The target was a glucan 1,3-beta-glucosidase from Rotaria sp. Silwood1, possibly a single domain of the enzyme. Its site comprised a short strand, the tryptophan-bearing loop after it, a helix and the C-terminal tail. The binder was an 80-residue minibinder.

Target sequence: MPWPHFNNVRHEWHRYQIWGFEGWNEDRLIHYAQNDLKHAVRAWTGNWLFIGEWSIASSANFDKEDDLHRYAQAQLEAFKGAIGGWTYWTWKYYNDDGSRNGWSMKAMINRGFIRL

Starting binder sequence: GVYIFNKNGKVVAMLFYDDDSDDPIILFFADDDDDDDTSPLSDPSNRSKLVDALDEIFDDPDIKSKTLKLGSRTFNLIRA

In silico complex, binder last:
Amino acid sequence: MPWPHFNNVRHEWHRYQIWGFEGWNEDRLIHYAQNDLKHAVRAWTGNWLFIGEWSIASSANFDKEDDLHRYAQAQLEAFKGAIGGWTYWTWKYYNDDGSRNGWSMKAMINRGFIRL
Amino acid sequence: GVYIFNKNGKVVAMLFYDDDSDDPIILFFADDDDDDDTSPLSDPSNRSKLVDALDEIFDDPDIKSKTLKLGSRTFNLIRA
């Protein structure tokens, strides 16, 4: 009888859509999160998957809040499949600029992109 | 660390401190047993309530528990 916590071991991913995503526009970043990222999480069959680092920060500037909301929801939906849960990098960020304000979980909650 | 329970007593998040950092690490679990509520975070006042509650319990180890009401939802933050 398999017990998910029998070995008390998790498998950890760090997932950012930054490095290797240079030049991607907002729709492409959203589509990747909705499809490729979500598929990768759902295809995982090993030990409990834990997303130890991820962020709404990206290689693109999101001008429109609807696009940023779509992007954030796509990542959150993808990570629902990680039974081990997820941790955001990072709680607060002392130097949020408009192109990179996704580094701050606090800012993303305040702007309505992250839900409990 | 601090545990966050939903209204049903289910753990929906856990808060830890990294020994090498002043910032907390917050582990969230998927929880979709809330079946017909509009997200309370659609209201900006609930966003600041959540952030302020988390900052407060992170910054003050003497706070052992806190009840957080966000619209119709209730969360219990318990330091263990």
């Amino acid at each position: 009888m398999p017990w998910p916590h029998f070995n008390n071991v998790r498998h950890e991913w760090h997932r950012y859509q930054i490095w290797g995503f240079e030049g991607w526009n907002e729709d492409r970043l959203i589509h990747y999160a909705q499809n490729d990222l979500k598929h990768a999480v759902r295809a995982w069959t090993g030990n409990w998957l834990f997303i130890g680092e991820w962020s709404i920060a990206s290689s693109a500037n999101f001008d429109k809040e609807d696009d940023l909301h779509r992007y954030a929801q796509a990542q959150l939906e993808a990570f629902k499949g990680a039974i081990g849960g997820w941790t955001y990098w990072t709680w607060k960020y002392y130097n949020d600029d408009g192109s990179r304000n996704g580094w701050s979980m606090k800012a993303m909650i305040n702007r309505g992109f992250i839900r409990l | 660390g601090v545990y966050i329970f939903n209204k049903n007593g289910k753990v929906v998040a856990m808060l830890f401190y990294d020994d090498d950092s002043d910032d907390p690490i917050i582990l969230f679990f998927a929880d979709d047993d809330d079946d017909d509520d509009t997200s309370p975070l659609s209201d900006p006042s609930n966003r600041s309530k959540l952030v302020d509650a988390l900052d407060e319990i992170f910054d003050d180890p003497d706070i052992k528990s806190k009840t957080l009401k966000l619209g119709s939802r209730t969360f219990n933050l318990i330091r263990a």

Initially, the binder's third strand (Pro24 to Phe29) lay along target Trp86 and Thr87, its helix faced target Trp91, Lys106 and Ile109, and a loop reached target Arg115. All structures were computer models, and their effects on binding were calculated rather than measured. Each variant was built on the current lead and compared with it; edits were retained only when predicted binding improved.

The complex formed by the binder bearing leucine in place of Ile25, isoleucine in place of Phe28, lysine in place of Arg47 and asparagine in place of Phe75 was predicted to be far looser. The first three positions had touched the target's strand and helix, but the variant found no reliable placement, and no single edit could be blamed.

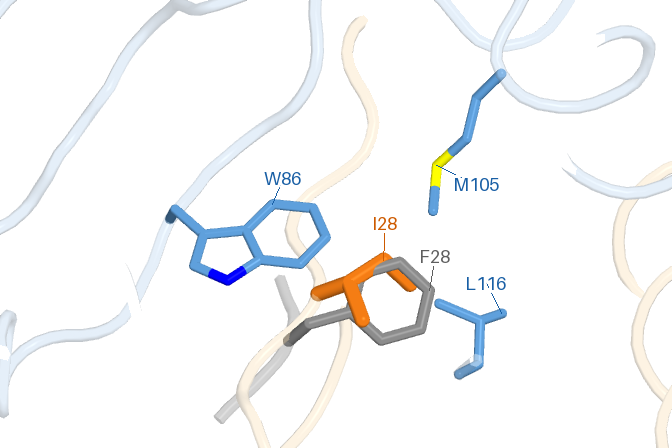
Isoleucine in place of Phe28 near target Trp86, Met105 and Leu116, with the old side chain gray, the new one orange and target residues blue. Here and below, any dashes link polar atoms that lie close in one sampled model; the text counts only contacts that most of the models share.

With leucine alone in place of Phe28, predicted binding went down. Leucine kept the backbone hydrogen bond to target Trp86 and still touched Leu116, but lost target Met105 as the binder shifted. Its shorter reach may have been responsible.

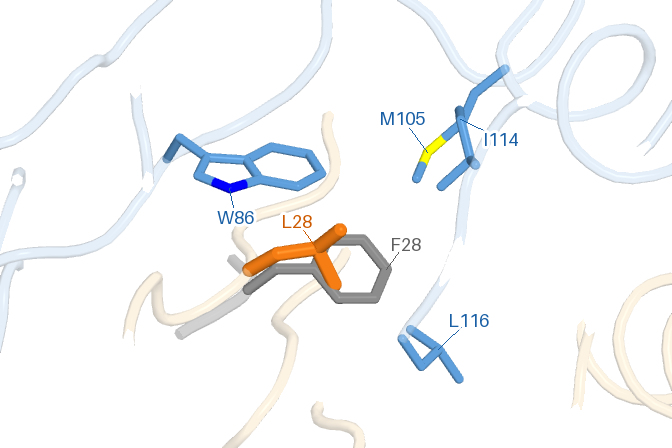
Leucine in place of Phe28, with target Trp86, Met105, Ile114 and Leu116.

Evaluating lysine in place of Leu54 gave much poorer predicted binding. This helix leucine had rested against target Trp91, and the variant had no dependable pose. A charge was probably hard to accommodate in that nonpolar contact.

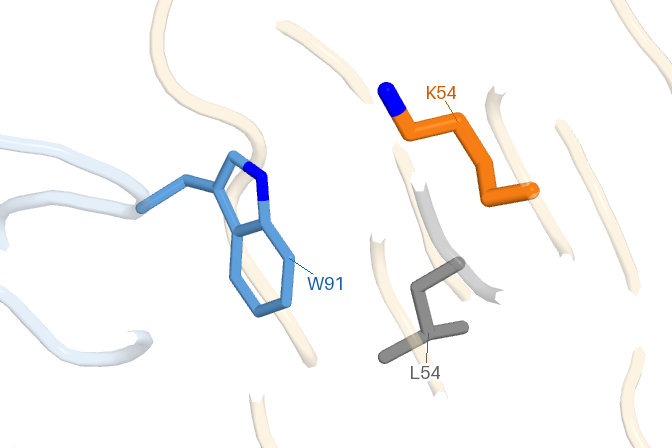
Lysine in place of Leu54 beside target Trp91, with the variant laid onto the earlier pose.

Introducing aspartate in place of Ser39 brought a predicted improvement, and this variant became the current lead. The loop residue still lay against target Arg115 and now hydrogen-bonded to the backbone of target Leu116, which binder Pro40 also reached. A carboxylate plausibly suited this positively charged tail, although no salt bridge appeared and some contacts were lost elsewhere.

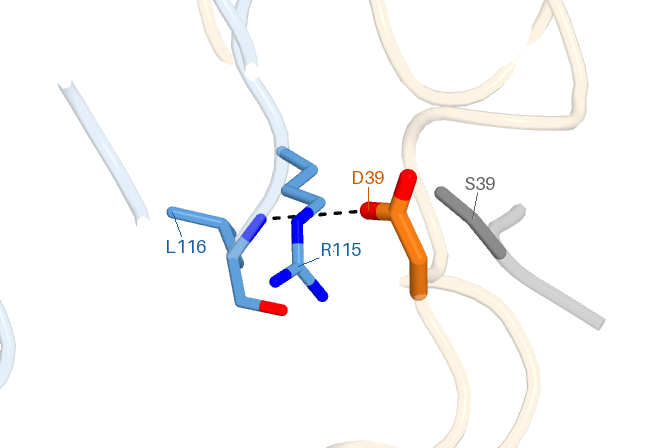
Aspartate in place of Ser39, with target Arg115 and Leu116.

Leucine in place of Phe28, tried on this new background, was a predicted regression. Phenylalanine had hydrogen-bonded through its backbone to target Trp86 and touched target Met105. The binder now adopted a different pose, in which leucine made no consistent contact.

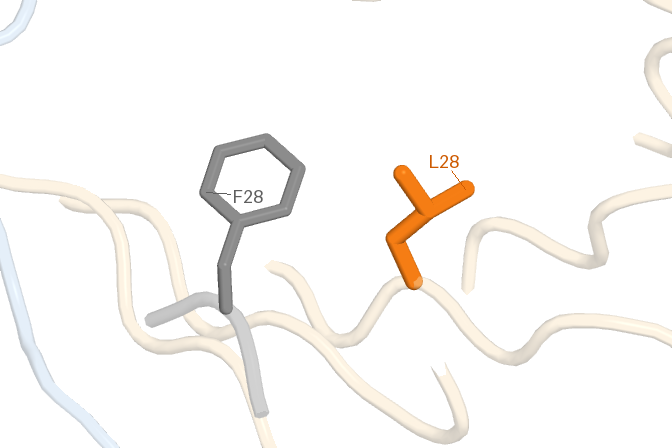
Leucine in place of Phe28, with the old binder laid onto the new pose and no target residue close enough to draw.

The complex with lysine in place of Asp23, valine in place of Ile25, leucine in place of Ile26 and serine in place of Leu27 was computed to be tighter, and all four edits passed into the current lead. Binder Lys23, Val25 and Ser21 now met target Trp89, and binder Leu15 reached target Trp91. Leu26 added a backbone hydrogen bond to target Tyr88 and packing against Met105, while Ser27 traded broad nonpolar contact for a hydrogen bond to target Thr87. Closer strand pairing may have outweighed the loss of Asp39's bond to the target's tail, but credit could not be divided among the edits.

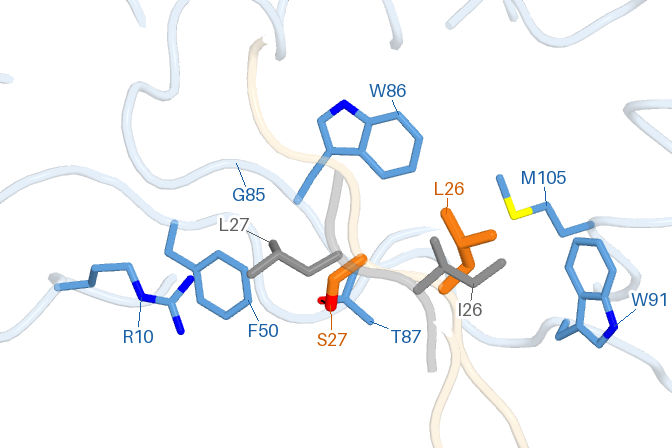
Serine in place of Leu27 and leucine in place of Ile26, with target residues including Trp86, Thr87, Trp91 and Met105.

With tryptophan in place of Val25, isoleucine in place of Ser27, tyrosine in place of Asp55 and glutamine in place of Asp59, predicted binding fell sharply. The binder moved, and its bulky Trp25 only grazed the target. Ser27's hydrogen bond to target Thr87 vanished, as did Asp55's hydrogen bond to target Trp91 and salt bridge to Lys106. Any of these losses could have mattered.

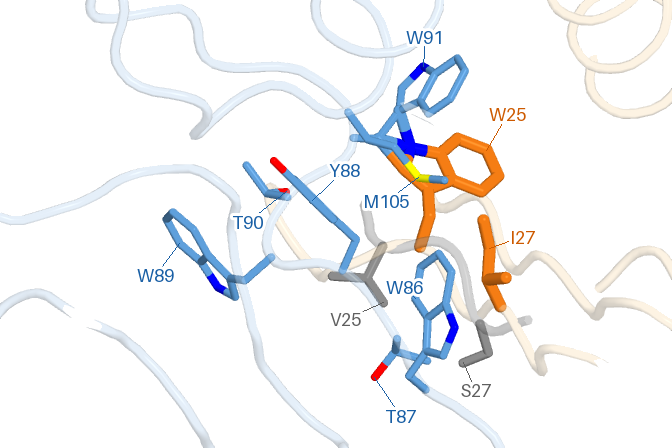
Tryptophan in place of Val25 and isoleucine in place of Ser27, with target Trp86 through Trp91 and Met105.

Evaluating phenylalanine in place of Leu15, arginine in place of Lys23, alanine in place of Pro24 and tyrosine in place of Leu26 yielded far poorer modelled binding. Arg23 retained target Trp89, but Phe15 and Tyr26 failed to reach target Trp91. Backbone hydrogen bonds from positions 24 and 26 to target Tyr88, Thr90 and Trp91 disappeared, implying that the strand had slipped.

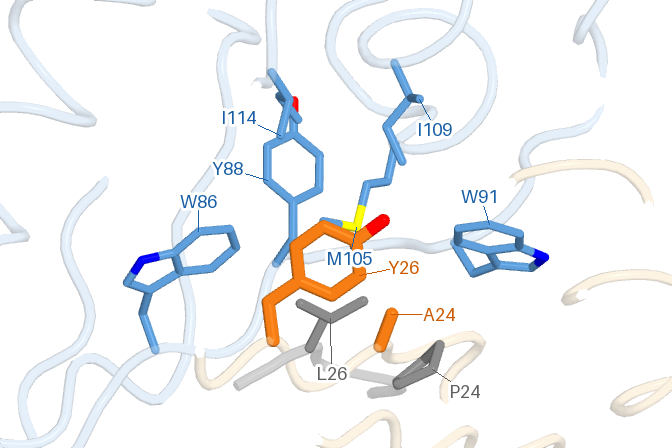
Tyrosine in place of Leu26 and alanine in place of Pro24 near target Tyr88, Trp91 and Met105, with the old binder laid onto the new pose.

Introducing tryptophan in place of Leu15, leucine in place of Lys23, tyrosine in place of Phe28 and histidine in place of Arg47 gave a steep predicted decline. Trp15 and Tyr28 preserved their predecessors' contacts, and Leu23 gained some. However, His47 covered less of the end of the target helix, and hydrogen bonds from binder Ser21 to target Trp89 and binder Pro24 to target Thr90 were lost, perhaps outweighing the added packing.

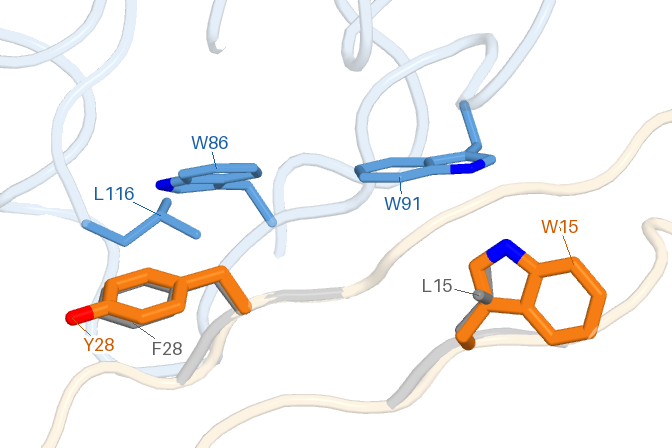
Tyrosine in place of Phe28 and tryptophan in place of Leu15, with target Trp86, Trp91 and Leu116.

Arginine in place of Ser21, asparagine in place of Leu26, methionine in place of Leu41 and glutamate in place of Asp59 amounted to a large computed regression. Arg21 left target Trp89, and the polar Asn26 lost target Tyr88, Trp91 and Met105. The shifted binder gained a salt bridge from Asp39 to target Arg115, apparently too little to compensate.

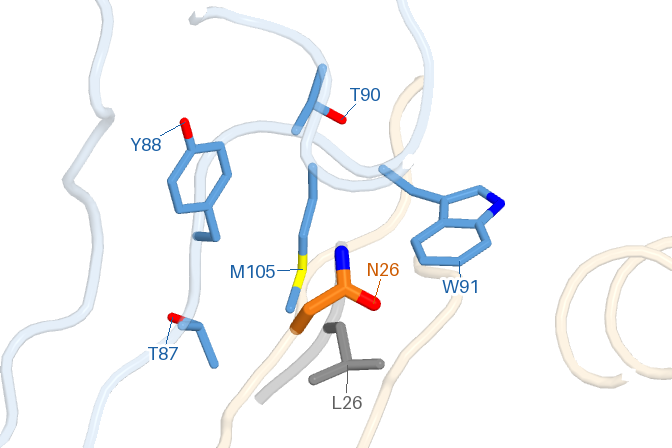
Asparagine in place of Leu26, with target Thr87, Tyr88, Thr90, Trp91 and Met105.

The complex bearing histidine in place of Arg47, glutamate in place of Val51, methionine in place of Leu54 and asparagine in place of Asp55 was expected to be much looser. No trustworthy pose emerged. The edits altered the helix face covering target Trp91, Lys106 and Ile109, placing a charge at one nonpolar contact and removing the charge needed for the salt bridge.

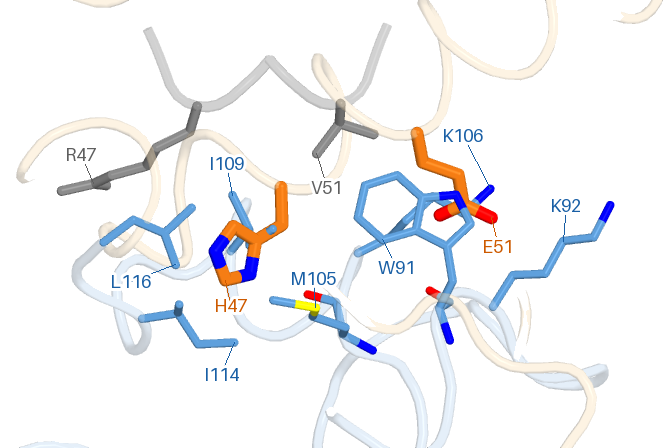
Histidine in place of Arg47 and glutamate in place of Val51 near target Trp91, Lys106 and Ile109, with the variant laid onto the earlier pose.

With alanine in place of Leu15, lysine in place of Ser21, histidine in place of Val25 and tyrosine in place of Phe28, predicted binding dropped greatly. His25 and Tyr28 kept the existing contacts, but Ala15 fell short of target Trp91 and Lys21 merely brushed target Trp89. Poorer coverage of these tryptophans was a possible cause.

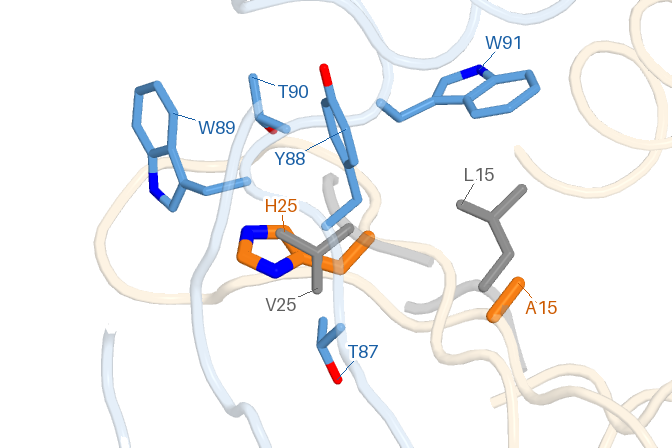
Histidine in place of Val25 and alanine in place of Leu15, with target Thr87 through Trp91.

Evaluating lysine alone in place of Leu15 gave far weaker predicted binding. This second-strand position lost its contact with target Trp91, and the binder settled differently. As at binder position 54, lysine seemed a poor substitute for leucine beside that indole ring.

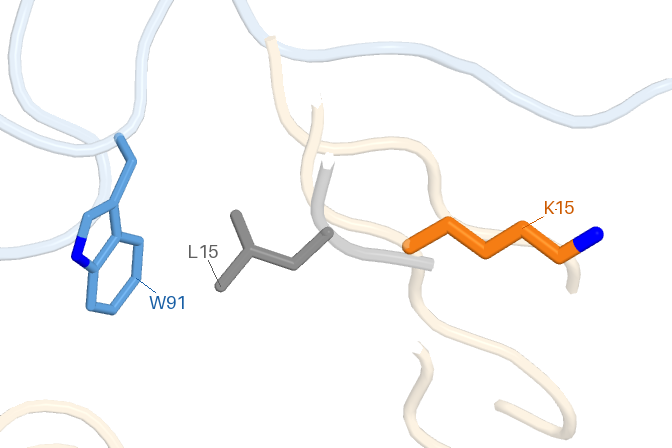
Lysine in place of Leu15, with target Trp91.

Introducing methionine in place of Leu26, arginine in place of Phe28, tyrosine in place of Phe29 and lysine in place of Arg73 produced a large predicted decline. The binder shifted, and positions 26 and 28 lost their backbone hydrogen bonds to target Tyr88 and Trp86. Met26 found other nonpolar partners but left target Trp91, so the strand had probably come unpaired.

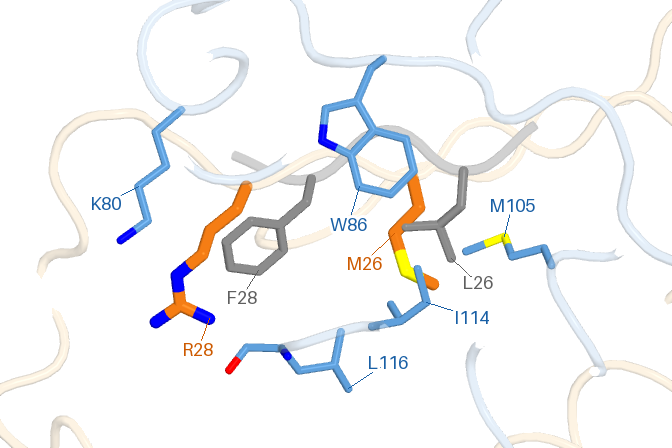
Methionine in place of Leu26 and arginine in place of Phe28 near target Trp86, Met105 and Leu116, with the old binder laid onto the new pose.

Lysine in place of Phe28 represented essentially no predicted change, and it was not retained. It kept the backbone hydrogen bond to target Trp86 and the packing on Trp86 and Leu116, presumably through its long aliphatic stem. An aromatic ring was therefore apparently dispensable here, at least in the current lead.

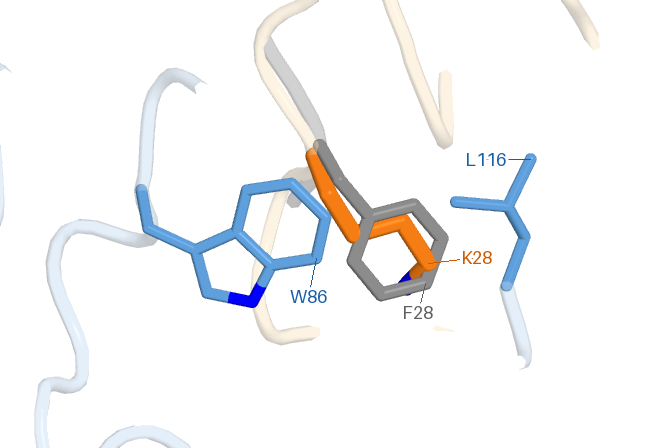
Lysine in place of Phe28, with target Trp86 and Leu116.

The complex with methionine in place of Lys23, leucine in place of Val25, threonine in place of Phe29 and threonine in place of Val51 was predicted to be looser. Thr51 added a hydrogen bond to target Asn110, and binder Asp55 and Asp59 formed salt bridges with target Lys92. The pose shifted and binder Ser21 lost its hydrogen bond to target Trp89, but the contacts did not clearly explain the decline.

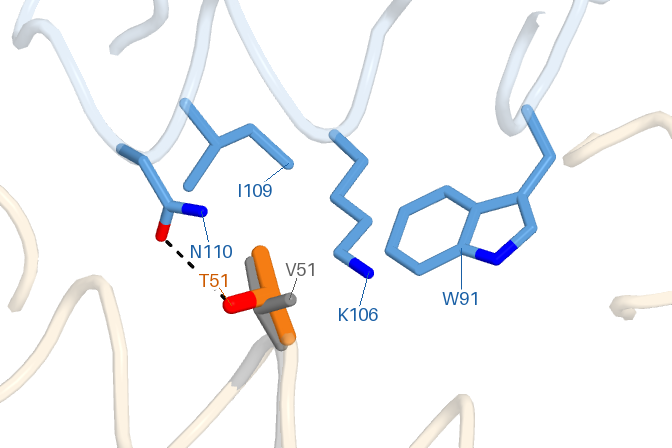
Threonine in place of Val51, with target Trp91, Lys106, Ile109 and Asn110.

With methionine in place of Asp55, predicted binding went down steeply. Methionine lay against target Trp91, Lys92 and Lys106, but could supply neither the hydrogen bond to Trp91 nor the salt bridge to Lys106. This lone edit suggested that those polar interactions were worth more than added packing.

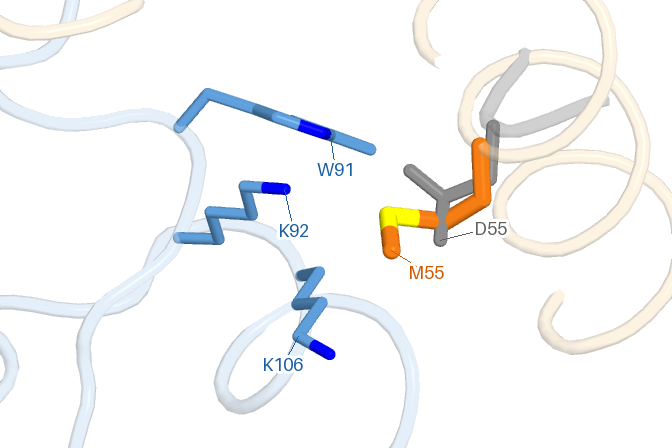
Methionine in place of Asp55, with target Trp91, Lys92 and Lys106.

Evaluating aspartate in place of Ser27 returned much poorer computed binding. The hydrogen bond to target Thr87 gave way to packing on target Trp86, and the displaced binder lost Ser21's hold on target Trp89. A larger, charged group probably fitted badly where the strands met.

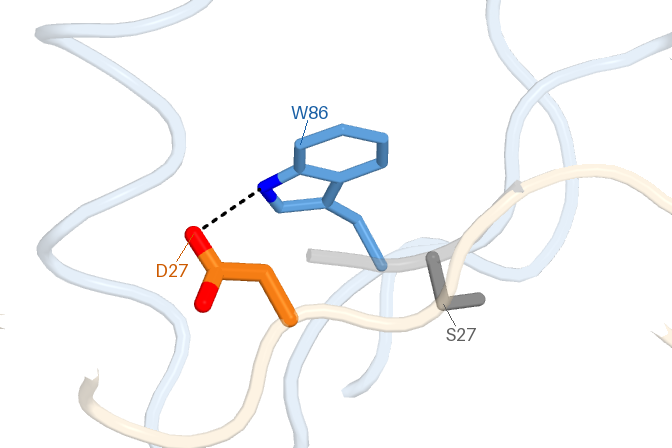
Aspartate in place of Ser27 near target Trp86, with the old binder laid onto the new pose.

Introducing tyrosine in place of Leu26, valine in place of Phe28, methionine in place of Leu41 and leucine in place of Arg47 gave a large predicted decline. Backbone bonds to target Trp86 and Tyr88 survived, but Val28 lost target Leu116, Leu47 lost target Asn110 and Gly112, and binder Pro24 lost its bond to target Thr90. The individual contributions could not be separated.

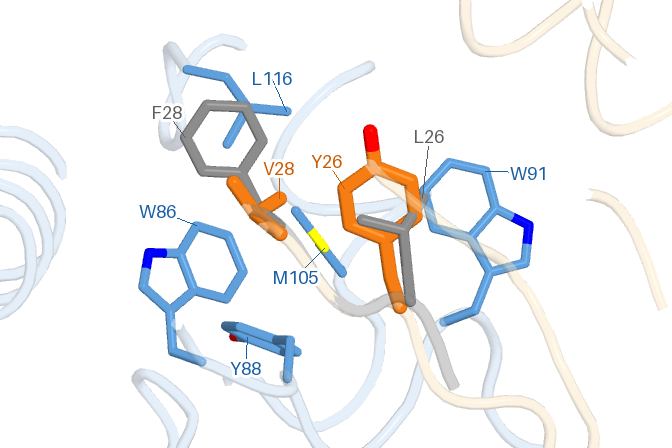
Tyrosine in place of Leu26 and valine in place of Phe28, with target Trp86, Tyr88, Trp91, Met105 and Leu116.

The best design overall carried lysine in place of Asp23, valine in place of Ile25, leucine in place of Ile26, serine in place of Leu27 and aspartate in place of Ser39. It was predicted to bind far better than the starting design, through a confidently modelled interface.

Final binder sequence: GVYIFNKNGKVVAMLFYDDDSDKPVLSFFADDDDDDDTDPLSDPSNRSKLVDALDEIFDDPDIKSKTLKLGSRTFNLIRA

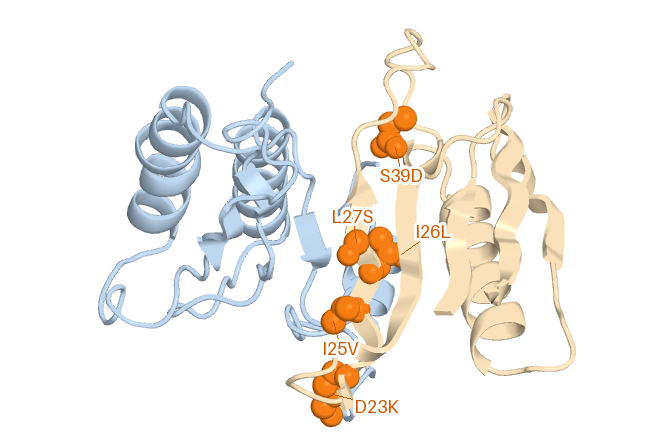
The whole final complex, with the target pale blue, the binder pale orange and side chains differing from the start shown as orange spheres.

Overall, the predictions favored a binder strand joined to target Trp86, Tyr88, Thr90 and Trp91 by backbone hydrogen bonds from positions 24, 26 and 28. They favored surrounding target Trp91 with nonpolar side chains (binder Leu15, Pro24, Leu26, Val51 and Leu54), with binder Asp55 bonding to both that tryptophan and target Lys106. Single edits also supported a small, neutral serine at binder position 27, facing target Thr87, and aspartate at 39, beside target Arg115. Position 28 accepted phenylalanine or lysine, whereas leucine fared worse in earlier backgrounds. Binder Ser21, Lys23 and Val25 against target Trp89, and binder Arg47 at the end of the target helix, belonged to the favored arrangement but were never tested alone. The predictions most clearly disfavored lysine at binder positions 15 and 54, aspartate at 27, a nonpolar replacement for Asp55, and combinations that broke the strand pairing, even when new contacts formed elsewhere.